Q: What is the target?

A: It is a DUF4377 domain-containing protein from Xanthocytophaga, possibly just one domain of it. The binder is a nanobody.

Q: These are the starting sequences, each numbered sequentially rather than by an antibody scheme.

Target: MKIKIVTIVALALYLCGCKKEEKQPEYGCDSPVLSTVRDVPGVLYYNKANNNISLVTQAGSIFGFYQVCNPEYEQFEQLNYKTQDSIPVLFDGQLKASEPQMSPAVYTYYTITILSISKR

Starting nanobody: QVQLVESGGGLVQAGGSLRLSCTASGYGFLVIIMAWYRQAPGKERELVAAIALDGGTNYADSVKGRFTISRDNTKNTVSLQMDSLKPEDTAVYYCNAASRDDNGNRVRDFWGQGTQVTVSS

A model of the two together, with the target as the first chain:
Amino acid sequence: MKIKIVTIVALALYLCGCKKEEKQPEYGCDSPVLSTVRDVPGVLYYNKANNNISLVTQAGSIFGFYQVCNPEYEQFEQLNYKTQDSIPVLFDGQLKASEPQMSPAVYTYYTITILSISKR
Amino acid sequence: QVQLVESGGGLVQAGGSLRLSCTASGYGFLVIIMAWYRQAPGKERELVAAIALDGGTNYADSVKGRFTISRDNTKNTVSLQMDSLKPEDTAVYYCNAASRDDNGNRVRDFWGQGTQVTVSS
Repeated sequence: MKIKIVTIVALALYLCGCKKEEKQPEYGCDSPVLSTVRDVPGVLYYNKANNNISLVTQAGSIFGFYQVCNPEYEQFEQLNYKTQDSIPVLFDGQLKASEPQMSPAVYTYYTITILSISKR
Repeated sequence: QVQLVESGGGLVQAGGSLRLSCTASGYGFLVIIMAWYRQAPGKERELVAAIALDGGTNYADSVKGRFTISRDNTKNTVSLQMDSLKPEDTAVYYCNAASRDDNGNRVRDFWGQGTQVTVSS
């Protein structure tokens, strides 16, 4: 059981003194952190054609699809993922809202900034 | 864009078997999950079975032990072997494929047109 703490802090912005009014998007990598997850088992998939990665989890009958906000984080390179189709991983990250989209009820879509990722 | 081509539906007596097949084709997408859904008249579409690129599977409770999903990753083909069929398995079966799009900003899924499975008593 975890207490979700939303911390909204005015950034240490410097000039003009009137730069504190900023709106965060409702979803995506620049949106507020909804929660922090730890030790989540999943699979990393690499798409050679688009040079992108996908993190996918399965909990019972529910698949989680994660859009990674920081794919150049050095721990991804340490996985050597470009030489493999898929890698079982454990990851920690900051969850953010995903763009609304129509999908089957068995898929849940997330946006995440990865804090830690390693092969399992 | 991804296109799905399905085959293998038909009429069968209770206790019989059918094998459905679906091939995903296209470029720029990595098809991570392939699945079969079904929809009977008057009911909502429901998951039957799914298989991930790494071989992980998921089955609806109503078909566990009777249906087997399998996948050929080199052809992006998913198959559903349906054994010990019951009249309640009668439905239109739809192939589904889930991937990220070309820009990696959205998860996309693609649907086949459906194939009828009818199980007579």

Where is the site?

A: It spans target strands carrying Y45, N47, S54, V56, F63, F65, Y107 and Y109, and loops that include N50, D85 and E99 to P104. All structures and binding outcomes here are computed, not measured. Each trial is compared with the parent, the best design so far.

Q: Trial 1 swaps L to I at position 53, in CDR2, and D to Y at position 102, in CDR3. Is that a predicted gain or loss for binding?

A: Seemingly a loss. Neither the starting design nor this variant settles into a reliable pose, so contacts cannot explain it.

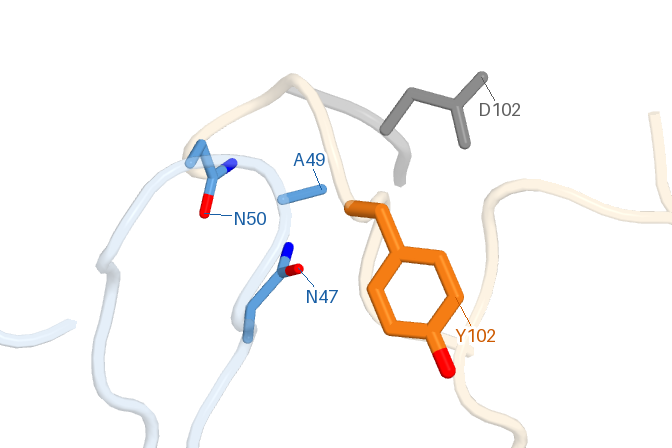
D to Y at position 102 near target N47, A49 and N50, with old side chains gray, new ones orange and target residues blue. Here and below, any dashes link polar atoms that lie close in one sampled model; the text follows the consensus of the predictions, so the two can differ.

Q: Is predicted binding gained or reduced in trial 2, with L to G at position 53?

A: Reduced. Glycine removes the side chain and loosens the backbone, but with the docking still uncertain, no cause can be assigned. The parent stays.

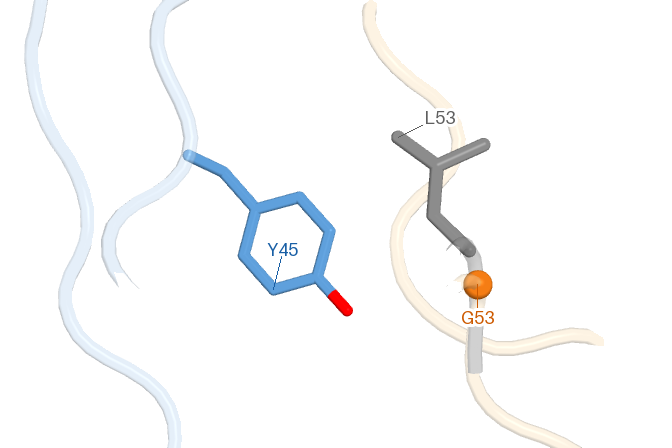
L to G at position 53, with target Y45.

Q: What is the modelled effect of trial 3, L to R at position 53 plus A to V at position 98, in CDR3?

A: Strongly positive, and this becomes the parent. A credible pose appears. The binder's R53 lies against target Y45 and D85, forming a salt bridge with the latter, while its V98 rests on target F65 and Y107. Charge pairing and hydrophobic burial may both help, but their shares cannot be separated.

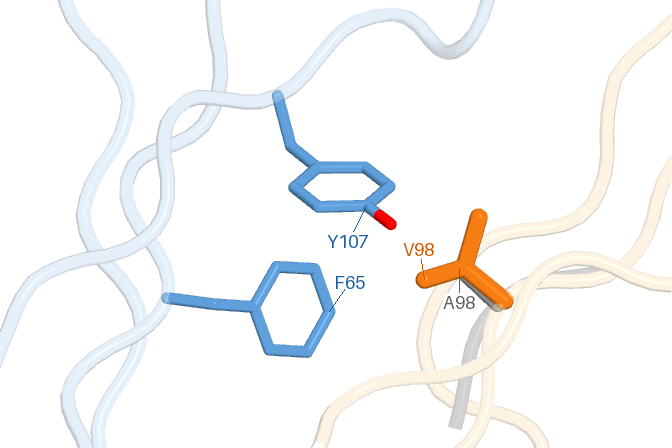
A to V at position 98, with target F65 and Y107.

Q: Is trial 4, A to F at position 52 and D to F at position 54, expected to increase affinity?

A: No, a large decrease is expected. In the parent, these CDR2 residues meet the target closely: A52 touches target F63, and D54 hydrogen-bonds to target Y45. The variant has no dependable pose, perhaps because there is no room for two rings.

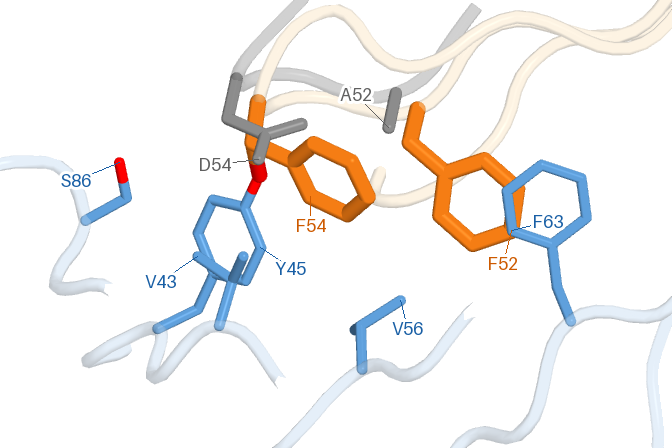
A to F at position 52 and D to F at position 54, with target V43, Y45, V56, F63 and S86.

Q: Trial 5 swaps L to G at position 30, in CDR1. Predicted gain or loss?

A: Seemingly a loss. Leucine leans on target N47, which glycine only grazes. The binder's G28 also loses its backbone hydrogen bonds to target N47 and N50, suggesting that leucine helps hold the loop in place.

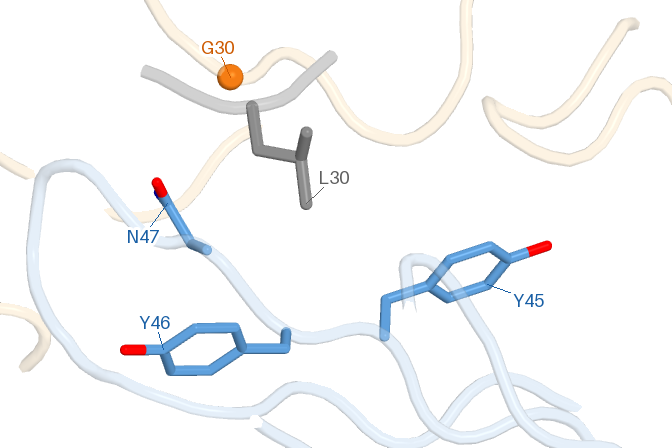
L to G at position 30, with target Y45, Y46 and N47.

Q: Is modelled binding gained or reduced in trial 6, with G to Y at position 28?

A: Greatly reduced. The CDR1 backbone bonds to target N47 and N50 at this glycine, and with tyrosine no reliable pose remains. The loop may need glycine's small size or flexibility to approach so closely.

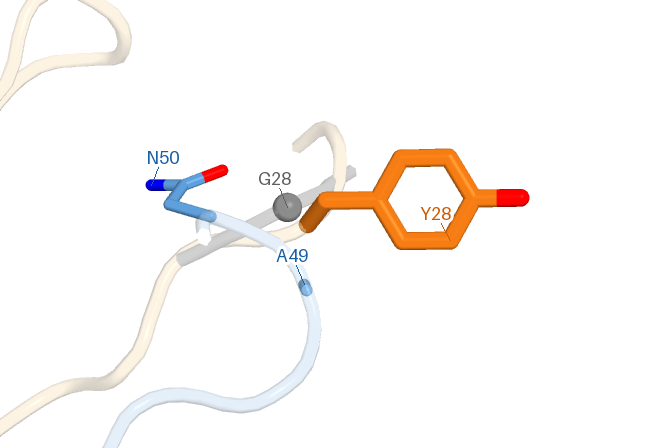
G to Y at position 28, with target A49 and N50.

Q: What is the predicted effect of trial 7, R to Q at position 100 and N to G at position 105?

A: Positive, and both CDR3 swaps are kept. Arginine bonds to the backbone of target I53, whereas glutamine hydrogen-bonds to target N47 and S54; both touch target N52. Position 105 gives up a backbone bond to target Y109, but binder D101, G104 and V107 gain backbone bonds to target N50, Q67 and Q101, respectively. The loop seems to reseat, outweighing some lost CDR1 contacts, though neither swap can be credited alone.

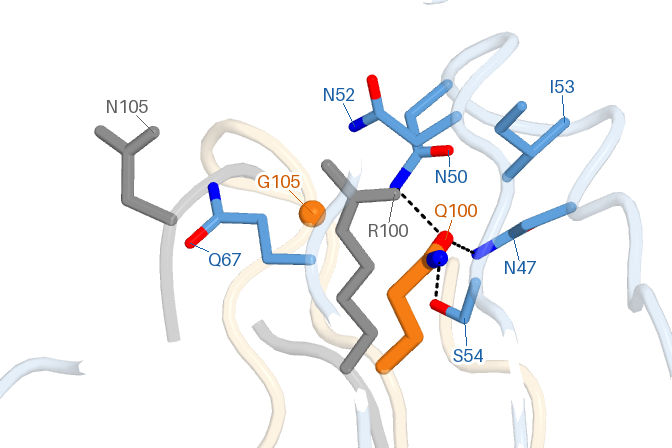
R to Q at position 100 and N to G at position 105, with target N47, N50, N52, I53, S54 and Q67.

Q: Is trial 8, R to L at position 53 and G to N at position 105, expected to increase affinity?

A: No, a steep decrease is expected, and the pose becomes uncertain. Leucine cannot make arginine's salt bridge to target D85. That is the likelier cause, since an earlier parent docks with asparagine at 105.

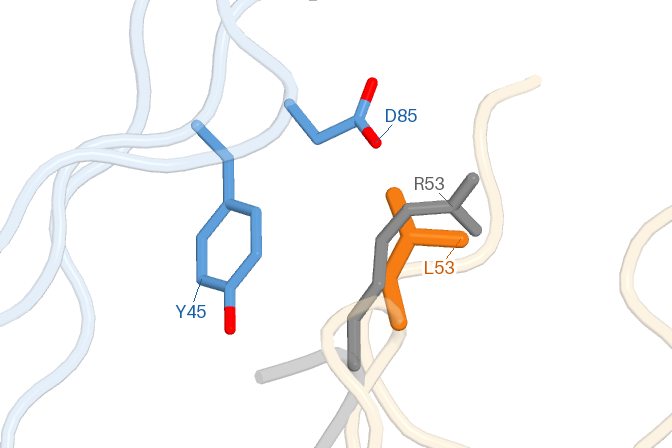
R to L at position 53, with target Y45 and D85.

Q: Trial 9 swaps V to D at position 98. Is that a modelled gain or loss?

A: Seemingly a heavy loss. Aspartate still touches target Y107 and adds a hydrogen bond to target Y109, but leaves target F65, and other contacts shift. Burying a charge among aromatic rings probably costs more than the new bond returns.

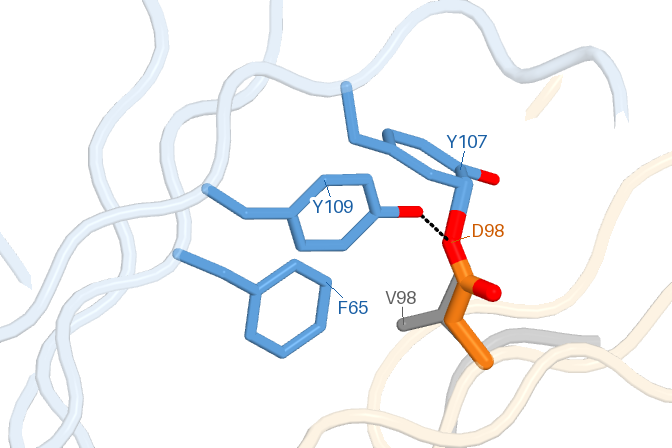
V to D at position 98, with target F65, Y107 and Y109.

Q: Is predicted binding gained or reduced in trial 10, with R to L at position 53 and D to Y at position 102?

A: Sharply reduced, with no trustworthy pose. The binder's D102 only brushes target N50, so it has little contact to lose. As in trial 8, suspicion falls on the missing salt bridge to target D85, though tyrosine may contribute.

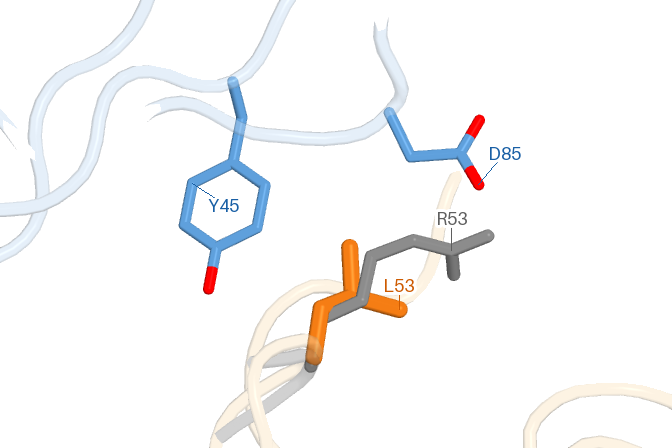
R to L at position 53, with target Y45 and D85.

Q: What is the computed effect on binding of trial 11, Q to H at position 100?

A: Negative. Histidine rests against target S54 but lacks glutamine's hydrogen bonds to it and to target N47. A flexible amide seems to fit this polar patch better than a rigid ring.

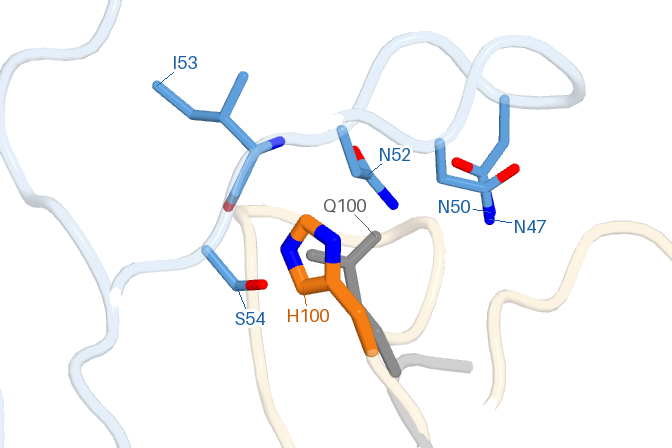
Q to H at position 100, with target N47, N50, N52, I53 and S54.

Q: Is trial 12, I to L at position 33, in CDR1, expected to increase affinity?

A: Yes, a large increase is expected, making this the parent. Both isomers touch target F63, F65 and Y107, and the neighbouring binder I32 regains contact with target F65. Leucine branches farther from the backbone and may seat the loop better, though the contacts hardly explain so large a gain.

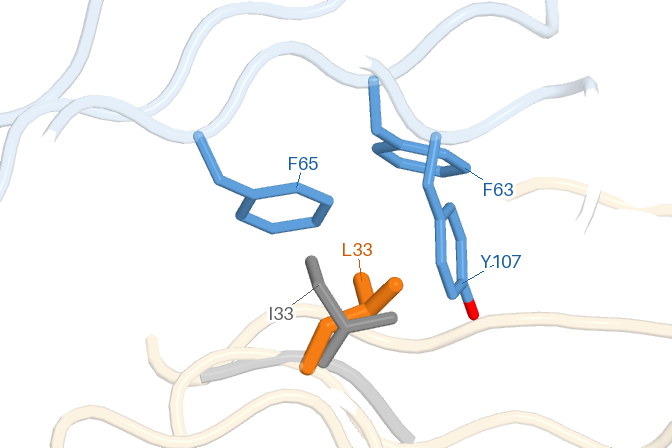
I to L at position 33, with target F63, F65 and Y107.

Q: Trial 13 swaps A to W at position 35, in CDR1, and N to W at position 58, in CDR2. Predicted gain or loss?

A: Seemingly a major loss. The alanine skims target Y107, and the asparagine skims target Q58, G60, S61 and F63. With two tryptophans, no convincing pose is found, so light contact need not mean spare room.

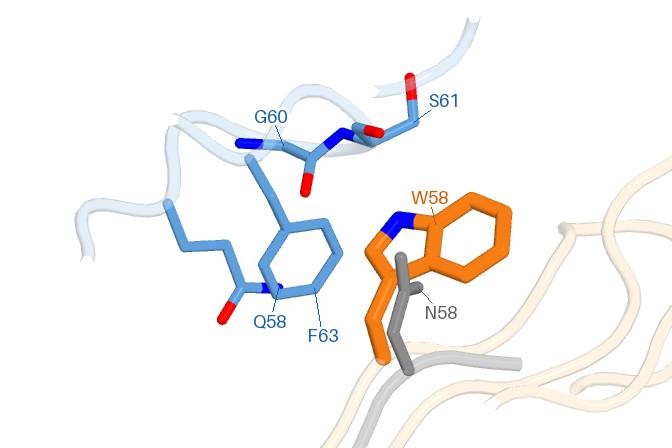
N to W at position 58, with target Q58, G60, S61 and F63.

Q: Is modelled binding gained or reduced in trial 14, with I to V at position 32 and L to F at position 33?

A: Much reduced. Valine keeps target F65 but no longer reaches target Y45 or V56. Phenylalanine keeps leucine's partners and adds target V56, yet the binder's framework Y37 loses its packing and hydrogen bond with target Y107. Despite new contacts elsewhere, the pair seems to shift the binder into a poorer fit.

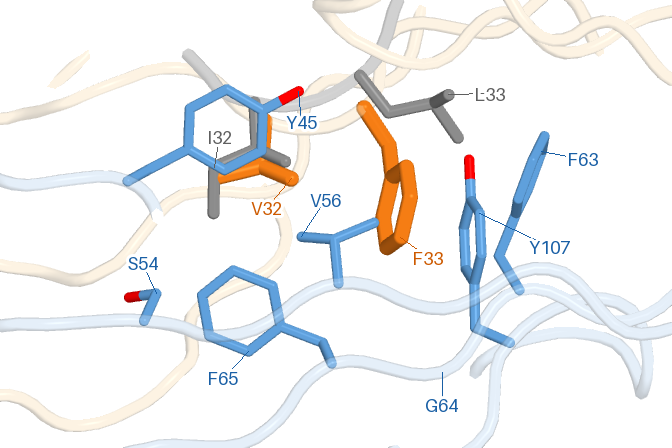
I to V at position 32 and L to F at position 33, with target Y45, S54, V56, F63, F65 and Y107.

Q: What is the predicted effect of trial 15, I to Y at position 32?

A: Positive, and it is carried forward. Tyrosine keeps isoleucine's contacts with target Y45, V56 and F65 and adds a hydrogen bond to target S54. A ring with a polar tip seems to suit this border between hydrophobic and polar surface. The binder's Q100 now bonds to target N52, while its G28 lets go of target N47.

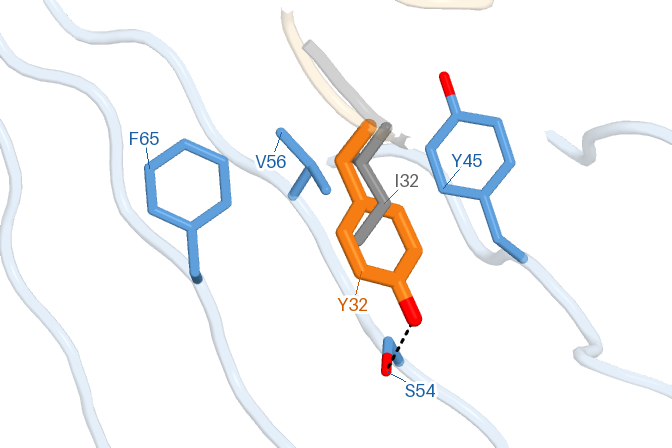
I to Y at position 32, with target Y45, S54, V56 and F65.

Q: Is trial 16, D to A at position 54, expected to increase affinity?

A: No, a decrease is expected. The backbone bond to target Y45 survives, but contact with target V43 disappears, probably because alanine is too short.

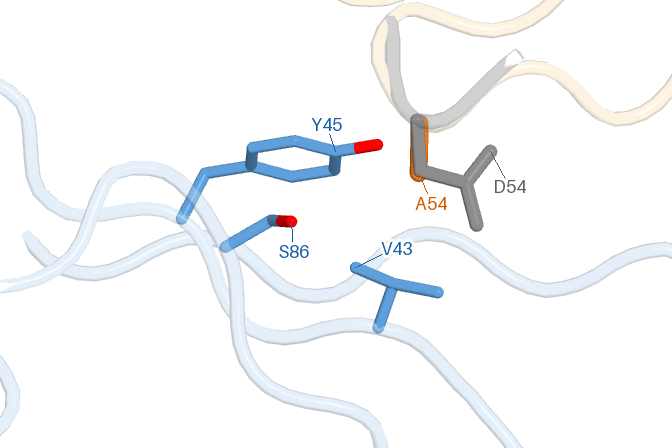
D to A at position 54, with target V43, Y45 and S86.

Q: Trial 17 swaps L to M at position 33 and R to N at position 53. Modelled gain or loss?

A: Seemingly a large loss. Methionine touches the same three target rings as leucine. Asparagine stays on target Y45 but cannot form the salt bridge to target D85, and binder L30 slips off target N47. The lost charge is a plausible cause, although methionine may also fit less well.

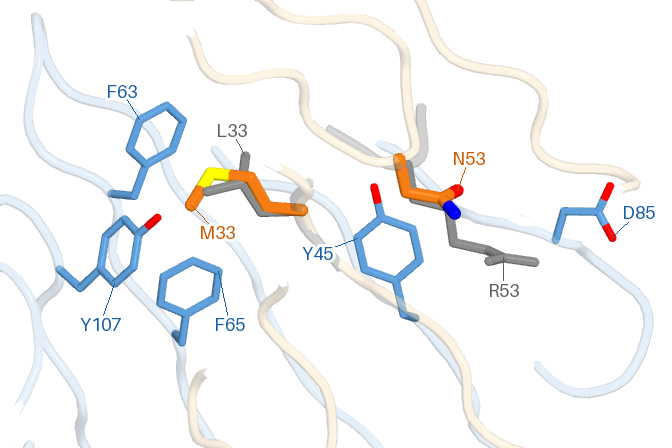
L to M at position 33 and R to N at position 53, with target Y45, F63, F65, D85 and Y107.

Q: Is predicted binding gained or reduced in trial 18, with V to L at position 98 and D to Q at position 101?

A: Greatly reduced. Leucine adds target Y109 to valine's partners, but binder L33 leaves target F65 and binder Y37 leaves target Y107. The extra bulk may push these neighbours away. Position 101 loses only a faint contact with target N50, but its part is not tested separately.

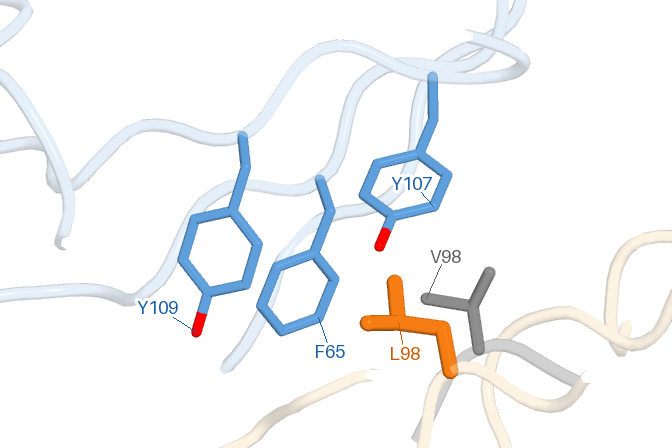
V to L at position 98, with target F65, Y107 and Y109.

Q: Which design is best overall?

A: The one from trial 15, which has a confidently modelled interface and is predicted to bind far better than the start. It carries the swaps to Y32, L33, R53, V98, Q100 and G105.

Its sequence: QVQLVESGGGLVQAGGSLRLSCTASGYGFLVYLMAWYRQAPGKERELVAAIARDGGTNYADSVKGRFTISRDNTKNTVSLQMDSLKPEDTAVYYCNAVSQDDNGGRVRDFWGQGTQVTVSS

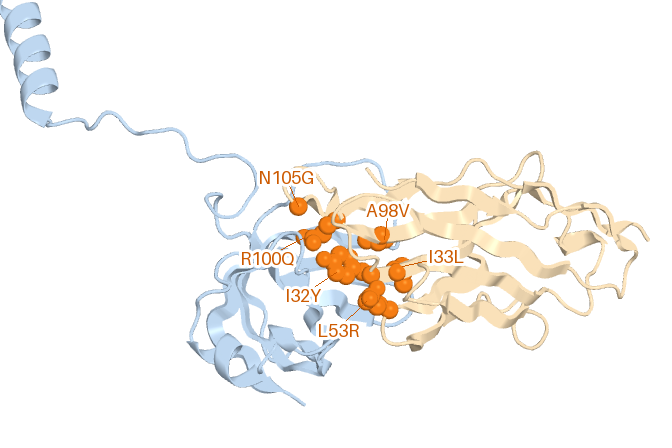
The final complex, target pale blue and binder pale orange, with side chains that differ from the start as orange spheres.

Q: What does this target want from a binder?

A: The predictions favor well-fitted aliphatic side chains, binder L33 and V98, on the aromatic patch of target F63, F65 and Y107. Around them, they favor a tyrosine at 32 reaching target S54, an arginine at 53 paired with target D85, and a glutamine at 100 bonding to the target's asparagines. Binder L30 and D54 do better than smaller replacements.

Unchanged binder residues complete the modelled interface: Y37, N96 and D109 meet target Y107, R106 forms a salt bridge with target E99, and W111 rests on target P104.

The predictions disfavor a negative charge at binder position 98 and tyrosine in place of G28. Less certainly, since these come in paired swaps, they disfavor losing the charge at 53, enlarging 33 or 98, and putting large rings at 35, 52, 54 or 58.